# Nanobody substitutions at a strand surface of sporulation protein YabP

Exposed β-strands pose a mixed chemical problem: a binder must cover nonpolar side chains while satisfying the backbone groups and polar residues between them. The site on sporulation protein YabP, from an Oscillospiraceae bacterium, is largely such a surface, and the binder is a 112-residue nanobody. All structures and changes in binding described here come from computation, and none has been measured.

Target sequence: MDGGVFMQNNSIAAPQNIVMENRKNLRVSGVKDIDSFTETRIVLSTIMGELVIRGEDLHVTALDAETGDFSMTGNISSCVYSRKSVMDGPIKKLFR

Starting nanobody: EVQLVESGGGLVQAGGSLRLSCVASGIDLKNGETAWYRQPPGNERDWVATIVVSRTRYADSVKGRFTVSRDNAKNTLYLQMNSLEPEDTATYYCWDYAHKIWGQGTLVTVSS

Co-folded model of the target and the binder:
Amino acid sequence: MDGGVFMQNNSIAAPQNIVMENRKNLRVSGVKDIDSFTETRIVLSTIMGELVIRGEDLHVTALDAETGDFSMTGNISSCVYSRKSVMDGPIKKLFR
Amino acid sequence: EVQLVESGGGLVQAGGSLRLSCVASGIDLKNGETAWYRQPPGNERDWVATIVVSRTRYADSVKGRFTVSRDNAKNTLYLQMNSLEPEDTATYYCWDYAHKIWGQGTLVTVSS
Repeated sequence: MDGGVFMQNNSIAAPQNIVMENRKNLRVSGVKDIDSFTETRIVLSTIMGELVIRGEDLHVTALDAETGDFSMTGNISSCVYSRKSVMDGPIKKLFR
Repeated sequence: EVQLVESGGGLVQAGGSLRLSCVASGIDLKNGETAWYRQPPGNERDWVATIVVSRTRYADSVKGRFTVSRDNAKNTLYLQMNSLEPEDTATYYCWDYAHKIWGQGTLVTVSS
């Protein structure tokens, strides 16, 4: 850290944190809801958009509805913000 | 200190209903993923149903007949079993994924 208190880092630019340990444990802040879950796919609605987690043996350990703190376990293969389709007229016309 | 205790099992005729309970102590069920499993005689434990927050999932063999629910005030997980079939005969266990703990099980016997 650049000499400040550790809690004073640049949280304004990224209020959400994602922490993955050993591809086995994942913690995510700013989670609004679990949109779907299976042992191979968990979809989260978050303050920074939809987050899709894929893997095997996936299980939710906690979602605290008051704090938005989410945690899970499993064999994690990916953790990706999904890209929602954005209807840009010029771009869509180019790919007709 | 963490304990899950199942109850509500018994003998029931085919077509009947039972409601199982799983009372948790030392943990709070409302925020986590908890599940029902069952072990038929001479077989391995099979997944039955899962609840996480308000979302539920069911094994294909029990969809439309079983309903999992949770009473947060009583810290209790329920399994409502309707239209029971002899193939539903098993010892039913609750499981907490966060703490990796099983209950002791409750026996359900469905007679034809």

Numbering is sequential along each chain and follows no antibody scheme. The site comprises two stretches of YabP, Asp33 to Thr38 and Asp57 to Ala65. At the start, the nanobody's CDR1 meets target His59, Val60 and Leu63, its CDR2 lies around target Phe37 and reaches Leu63, and its CDR3 touches target His59 and Thr61. Every substitution is in the nanobody, and each candidate is compared with the parent sequence, the best design up to that point.

## Glu33Tyr, Thr50Trp and Val53Asn

With Glu33Tyr, Thr50Trp and Val53Asn, the candidate is predicted to bind far worse and is discarded. In the parent sequence, Glu33 of CDR1 hydrogen-bonds to target His59 and the Val60 backbone, while Thr50 and Val53 of CDR2 rest on target Phe37 and Leu63, respectively. The candidate has no reliable placement, so crowding by the new rings is only a possible explanation.

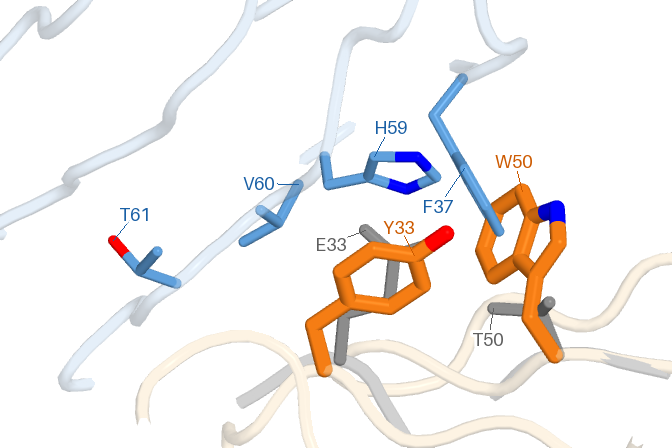
Glu33Tyr and Thr50Trp are overlaid on the parent pose near target Phe37, His59 and Val60, with old side chains gray, new ones orange and target residues blue. In every panel, a dashed line is a polar contact in that particular model; only those that persist from model to model count as bonds in the text.

## Glu33Asp, Arg57Ile and Ala98Val

Much worse binding is predicted for Glu33Asp, Arg57Ile and Ala98Val, and the complex is too uncertain to interpret. Aspartate keeps the charge of Glu33 but shortens its reach. Isoleucine lacks the side-chain donors with which Arg57, in CDR2, can bond to the target's Phe37 backbone. Valine adds bulk where Ala98, in CDR3, meets target Thr61. Any of these could contribute.

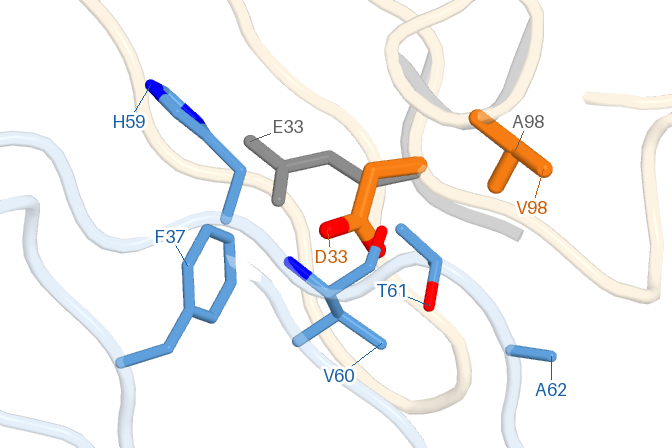
Glu33Asp and Ala98Val are overlaid on the parent pose beside target His59, Val60 and Thr61.

## Gly32Phe, Glu33His and Tyr97Ser

The candidate carrying Gly32Phe, Glu33His and Tyr97Ser is also predicted to bind far worse, with no dependable pose. Gly32 of CDR1 only grazes target Val60, Thr61 and Ala62, but may not have room for a ring. The other substitutions remove the carboxylate and the aromatic ring that meet target His59.

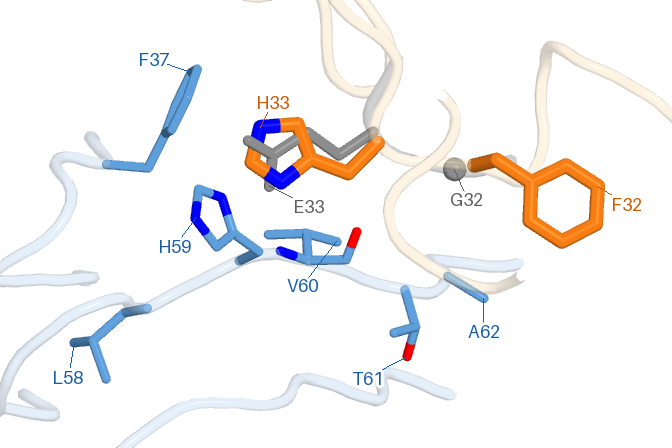
Gly32Phe and Glu33His are overlaid on the parent pose along target Leu58 to Ala62.

## Val52Ile

Val52Ile alone is predicted to bind worse and is not adopted here. Val52, in CDR2, sits against target Phe37 and Val60, a nonpolar patch that would seem to suit isoleucine. The candidate cannot be positioned with confidence, and the original contacts do not explain why one added carbon is unfavorable in this sequence.

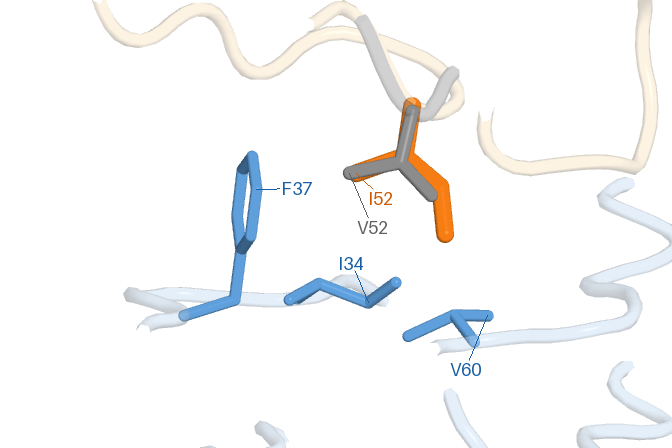
Val52Ile is shown with target Ile34, Phe37 and Val60.

## Thr50Ile, Val53Ile and Arg55Met

Combining Thr50Ile, Val53Ile and Arg55Met in CDR2 gives far worse predicted binding and an unresolved pose. The isoleucines enlarge residues that touch target Phe37 and Leu63. Arg55 lies against target Asp35 and Phe37 and hydrogen-bonds to the backbone of Ile34 and Asp35. Methionine keeps a long side chain but loses the charge and donors, which may matter beside an acidic strand.

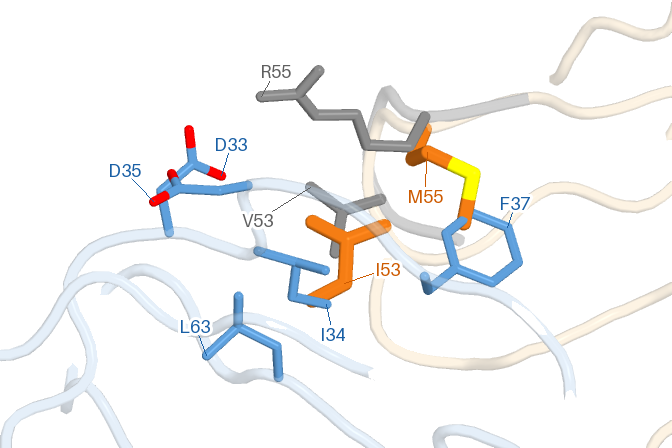
Arg55Met and Val53Ile are overlaid on the parent pose near target Ile34, Asp35, Phe37 and Leu63.

## Glu33Arg and Ala98Lys

Glu33Arg with Ala98Lys is predicted to bind much worse, again without a credible placement. Arginine reverses the charge facing target His59 and cannot accept hydrogen bonds as glutamate does. Lysine adds a long, positive side chain where a methyl group meets target Thr61. Their effects cannot be separated.

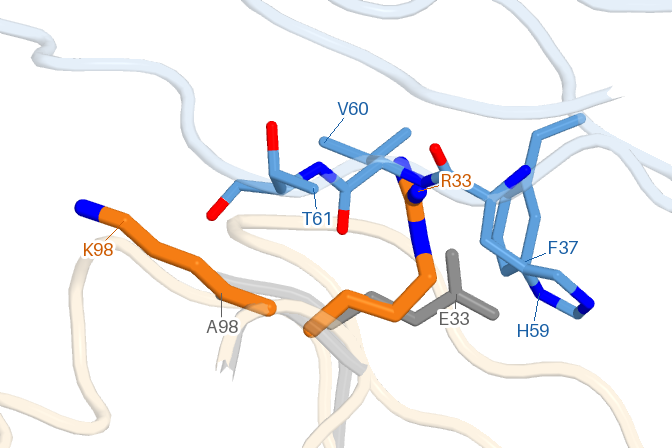
Glu33Arg and Ala98Lys are overlaid on the parent pose next to target His59, Val60 and Thr61.

## Asn31Met, Glu33Ile and Arg57Ile

The prediction for Asn31Met, Glu33Ile and Arg57Ile is far worse binding, with the pose left uncertain. Asn31, in CDR1, bonds to target Leu63 backbone to backbone, which methionine could in principle preserve. The isoleucines, however, have no polar side-chain groups for target His59 or the Phe37 backbone, and nonpolar contact may be a poor replacement there.

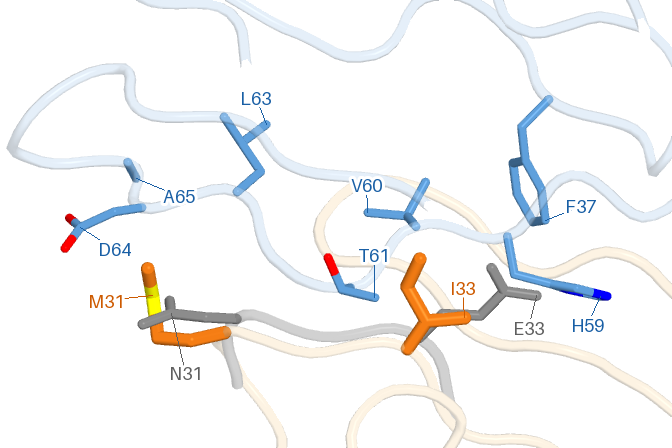
Glu33Ile and Asn31Met are overlaid on the parent pose near target His59, Val60 and Leu63.

## Glu33Phe, Val52Tyr and Tyr97Gln

A candidate with Glu33Phe, Val52Tyr and Tyr97Gln is predicted to bind far worse and yields no trustworthy complex. It puts rings at two positions that touch target Val60 and removes the ring beside His59. Every replacement of Glu33 so far accompanies a large predicted loss, which suggests a role for the glutamate, although none is made alone.

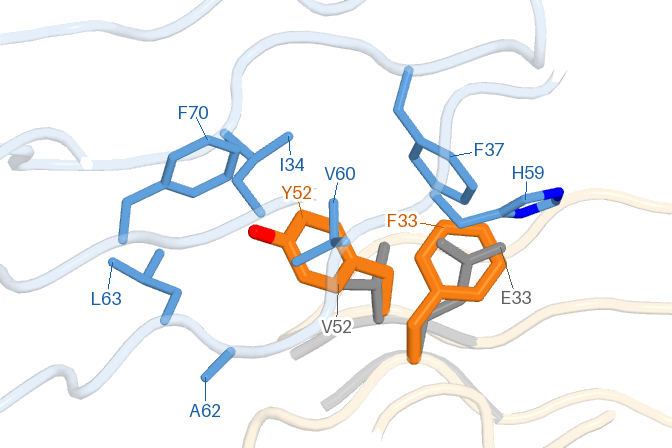
Glu33Phe and Val52Tyr are overlaid on the parent pose among target Ile34, Phe37, His59 and Val60.

## Tyr97Trp

Tyr97Trp is predicted to bind better, and this candidate becomes the parent sequence. Tyr97, in CDR3, lies against target His59 without hydrogen-bonding to it. Tryptophan keeps that contact and adds a hydrogen bond to the histidine. The gain belongs to this single substitution, probably because the indole offers both a broad face and an NH donor.

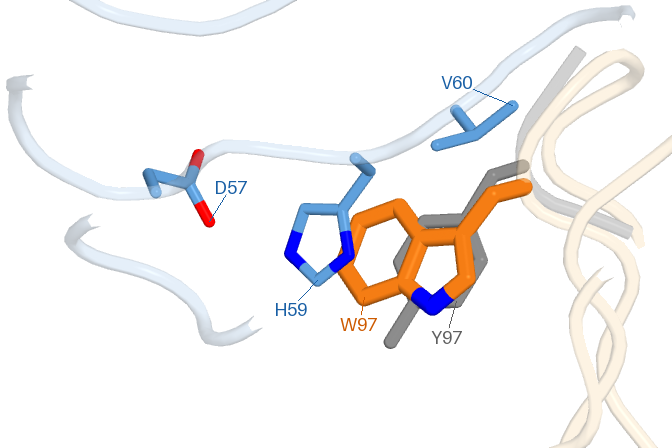
Tyr97Trp is shown with target Asp57, His59 and Val60.

## Asn31Gln, Arg55Lys and Arg57Phe

Asn31Gln, Arg55Lys and Arg57Phe together are predicted to bind far worse than the new parent sequence. Gln31 keeps the backbone bond to target Leu63, but its packing shifts to Ala62. Lys55 only brushes target Asp33 and Ile34, and Phe57 retains contact with target Phe37 while losing the backbone bond and the contact with Thr38. Although the nanobody's Glu33 now reaches Phe37, the loss of both arginines' hydrogen bonds plausibly outweighs that.

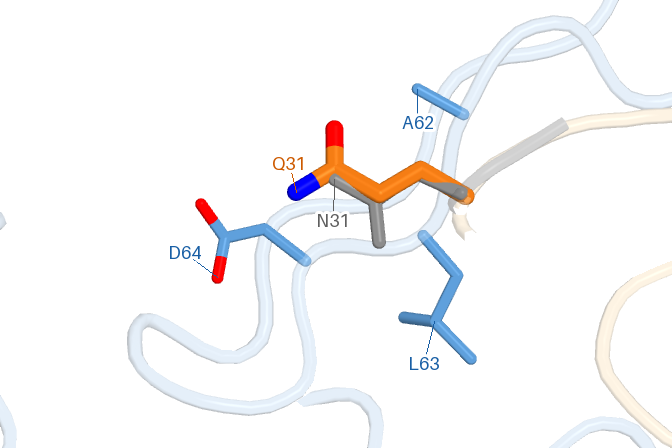
Asn31Gln is shown with target Ala62, Leu63 and Asp64.

## Val52Trp, Arg55Lys and Arg57Asn

Predicted binding is much worse with Val52Trp, Arg55Lys and Arg57Asn, and no pose is well supported. Tryptophan may be too large for valine's place against target Phe37 and Val60. Lysine preserves the charge at position 55, whereas asparagine may be too short to reach the Phe37 backbone from position 57.

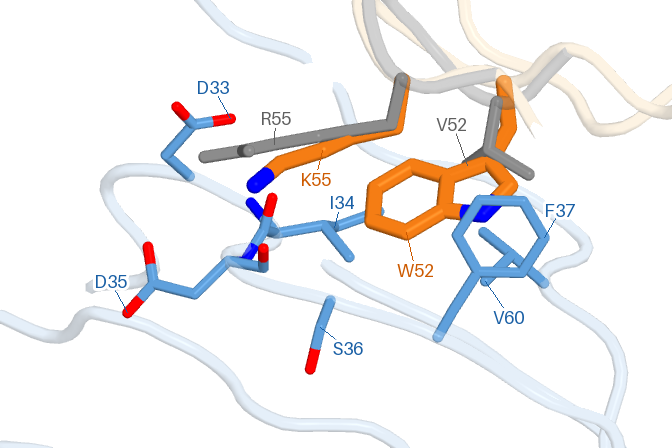
Arg55Lys and Val52Trp are overlaid on the parent pose near target Asp33 to Phe37 and Val60.

## Val53Tyr and Arg57Thr

The pair Val53Tyr and Arg57Thr is predicted to bind worse and is set aside. Tyr53 extends valine's contact with target Leu63 to Asp33 and Ala65, but Thr57 loses the backbone bond and scarcely reaches target Phe37. Elsewhere in the nanobody, Arg55 moves its packing from Phe37 to Ile34, Glu33 gains contact with Phe37, and Asn31 stops packing against Leu63. The wider coverage apparently does not offset the losses.

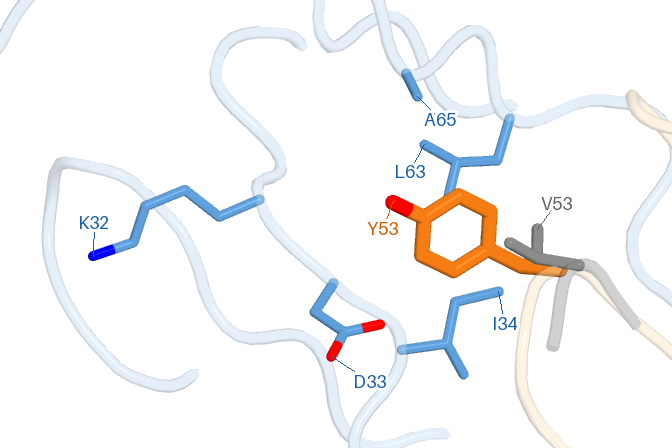
Val53Tyr is shown with target Asp33, Leu63 and Ala65.

## Asn31Ser and Arg55Lys

Better binding is predicted for Asn31Ser with Arg55Lys, and both are carried forward. Ser31 keeps the backbone bond to target Leu63 but gives up packing against it. Lys55 still lies on target Asp35 and Phe37, without arginine's bonds to the backbone. These reduced contacts do not explain the gain. Unlike the earlier Lys55 candidates, this one retains Arg57, so those losses need not reflect the lysine.

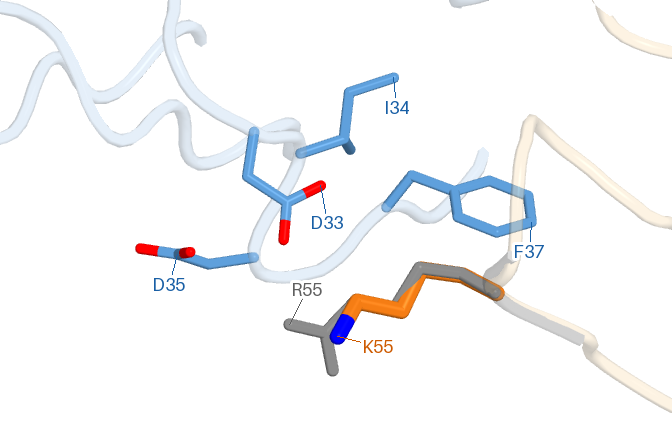
Arg55Lys is shown with target Asp33, Ile34, Asp35 and Phe37.

## Val53Gln

Val53Gln leaves predicted binding essentially unchanged, so the parent sequence stands. Glutamine keeps valine's contact with target Leu63 and adds a hydrogen bond to its backbone, while Lys55 gains one to the backbone of target Ile34. The new bonds may only repay the cost of taking polar groups out of water.

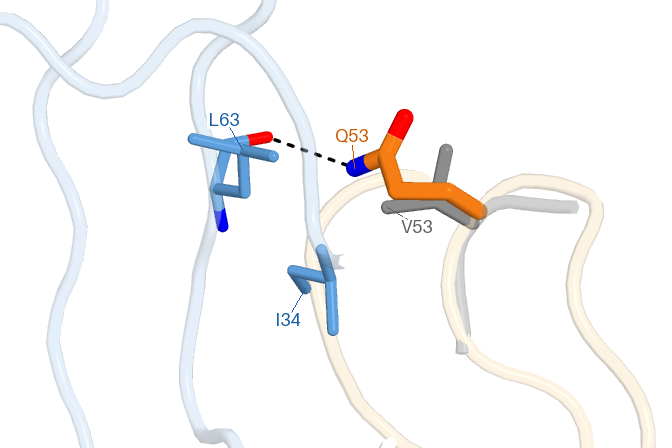
Val53Gln is shown with target Ile34 and Leu63.

## Asp28Thr, Val52Ile and Val53Gln

The combination of Asp28Thr, Val52Ile and Val53Gln is predicted to bind better and becomes the parent sequence. Position 28, in CDR1, has no persistent target contact with either residue. Ile52 keeps target Phe37 and Val60 and also reaches Ile34. Gln53 again bonds to the Leu63 backbone, and Lys55 bonds to the Ile34 backbone while losing contact with Asp35.

Fuller nonpolar packing may contribute, but Val52Ile alone is unfavorable in the starting sequence, and Val53Gln alone is neutral. The benefit may depend on their surroundings or on Thr28, and no single substitution can be credited.

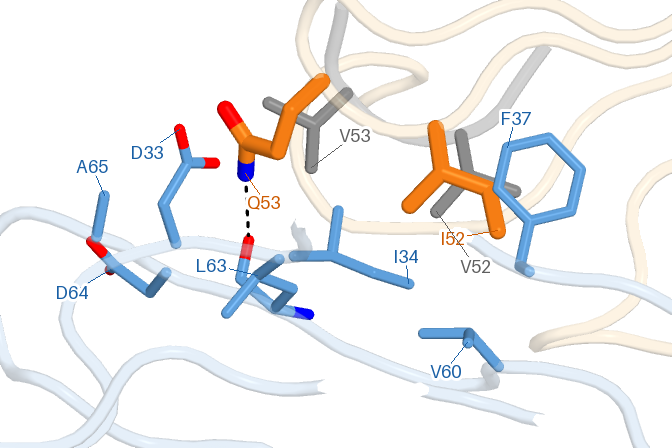
Val52Ile and Val53Gln are shown with target Ile34, Phe37, Val60 and Leu63.

## Ser31Gln, Gln53Met and Trp97Asn

Ser31Gln, Gln53Met and Trp97Asn are predicted to make binding far worse, and the placement becomes unreliable. Glutamine enlarges a residue that bonds to target Leu63 through the backbone, and methionine removes the amide available to that same leucine. Asparagine can hydrogen-bond but lacks the ring that covers target His59.

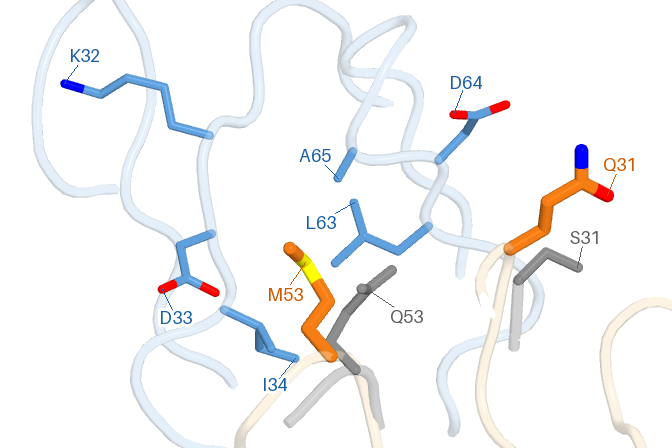
Gln53Met and Ser31Gln are shown near target Asp33, Leu63, Asp64 and Ala65.

## His99Asn

With His99Asn, predicted binding is about the same, and the substitution is not kept. Neither residue makes lasting contact with YabP from this CDR3 position, which is consistent with the neutral result.

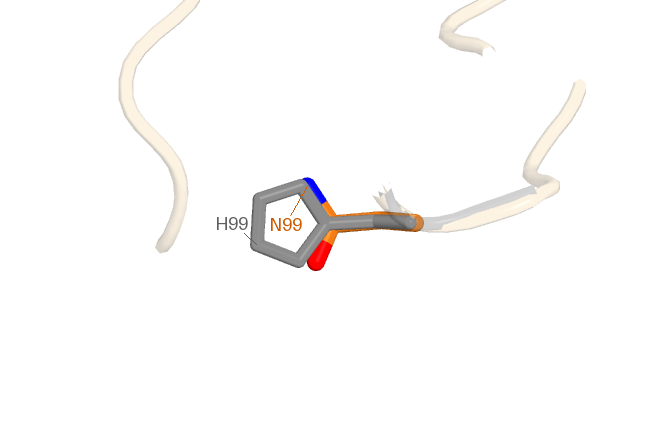
His99Asn is shown with no target residue near enough to draw.

## Gln53Tyr and Trp97Leu

Gln53Tyr with Trp97Leu is predicted to bind much worse, and its pose is in doubt. Tyrosine replaces the glutamine that bonds to the target's Leu63 backbone, and leucine offers target His59 neither a ring nor a side-chain donor. Tyr53 supports a defined pose in an earlier candidate, which casts some suspicion on Leu97 without isolating it.

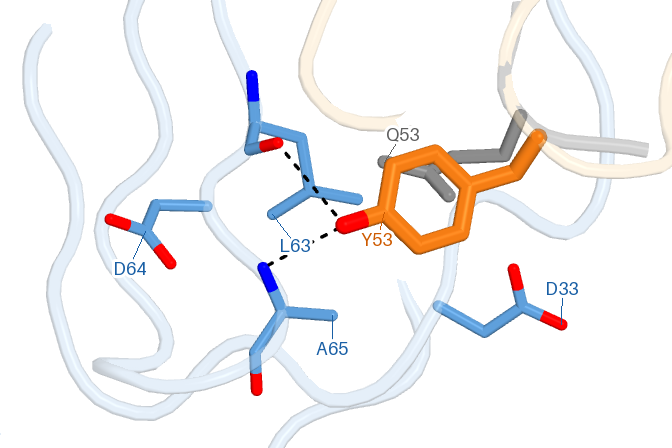
Gln53Tyr is shown with target Asp33, Leu63, Asp64 and Ala65.

## The resulting design and what the site favors

The best design carries Asp28Thr, Asn31Ser, Val52Ile, Val53Gln, Arg55Lys and Tyr97Trp. It is predicted to bind far better than the starting nanobody, with a confidently modelled interface. In that model, Lys55 also forms a salt bridge with target Asp33, and the nanobody's Glu33 pairs backbone to backbone with target Val60.

Final nanobody: EVQLVESGGGLVQAGGSLRLSCVASGITLKSGETAWYRQPPGNERDWVATIIQSKTRYADSVKGRFTVSRDNAKNTLYLQMNSLEPEDTATYYCWDWAHKIWGQGTLVTVSS

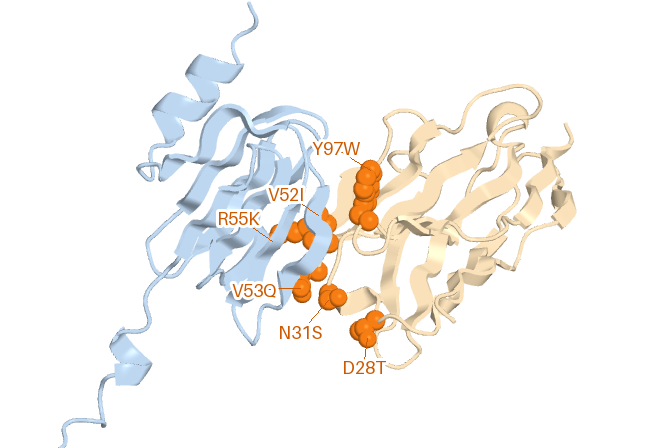
The final complex is shown with YabP pale blue, the nanobody pale orange and the side chains that differ from the start as orange spheres.

The predictions favor a compact nonpolar center surrounded by hydrogen bonds, many of them to the target's backbone. At target His59, they favor glutamate at nanobody position 33 and tryptophan at 97, the only substitution that improves predicted binding by itself. The patch of target Ile34, Phe37 and Val60 suits a branched aliphatic residue at 52, with isoleucine favored only in combination, and Thr50 beside Phe37.

Around this center, the predictions favor Arg57 at the target's Phe37 backbone and a positive side chain at 55 near target Asp33 and Ile34. Target Leu63 takes a backbone bond from position 31, where serine suffices, and accepts valine or glutamine at 53. Small Ala98 lies against target Thr61.

The changes to avoid are replacing Glu33 or Arg57, removing the aromatic ring at 97, and introducing large rings at 32, 50 or 52. Each appears only alongside other substitutions, so these cautions rest on patterns in the predictions and are not isolated effects.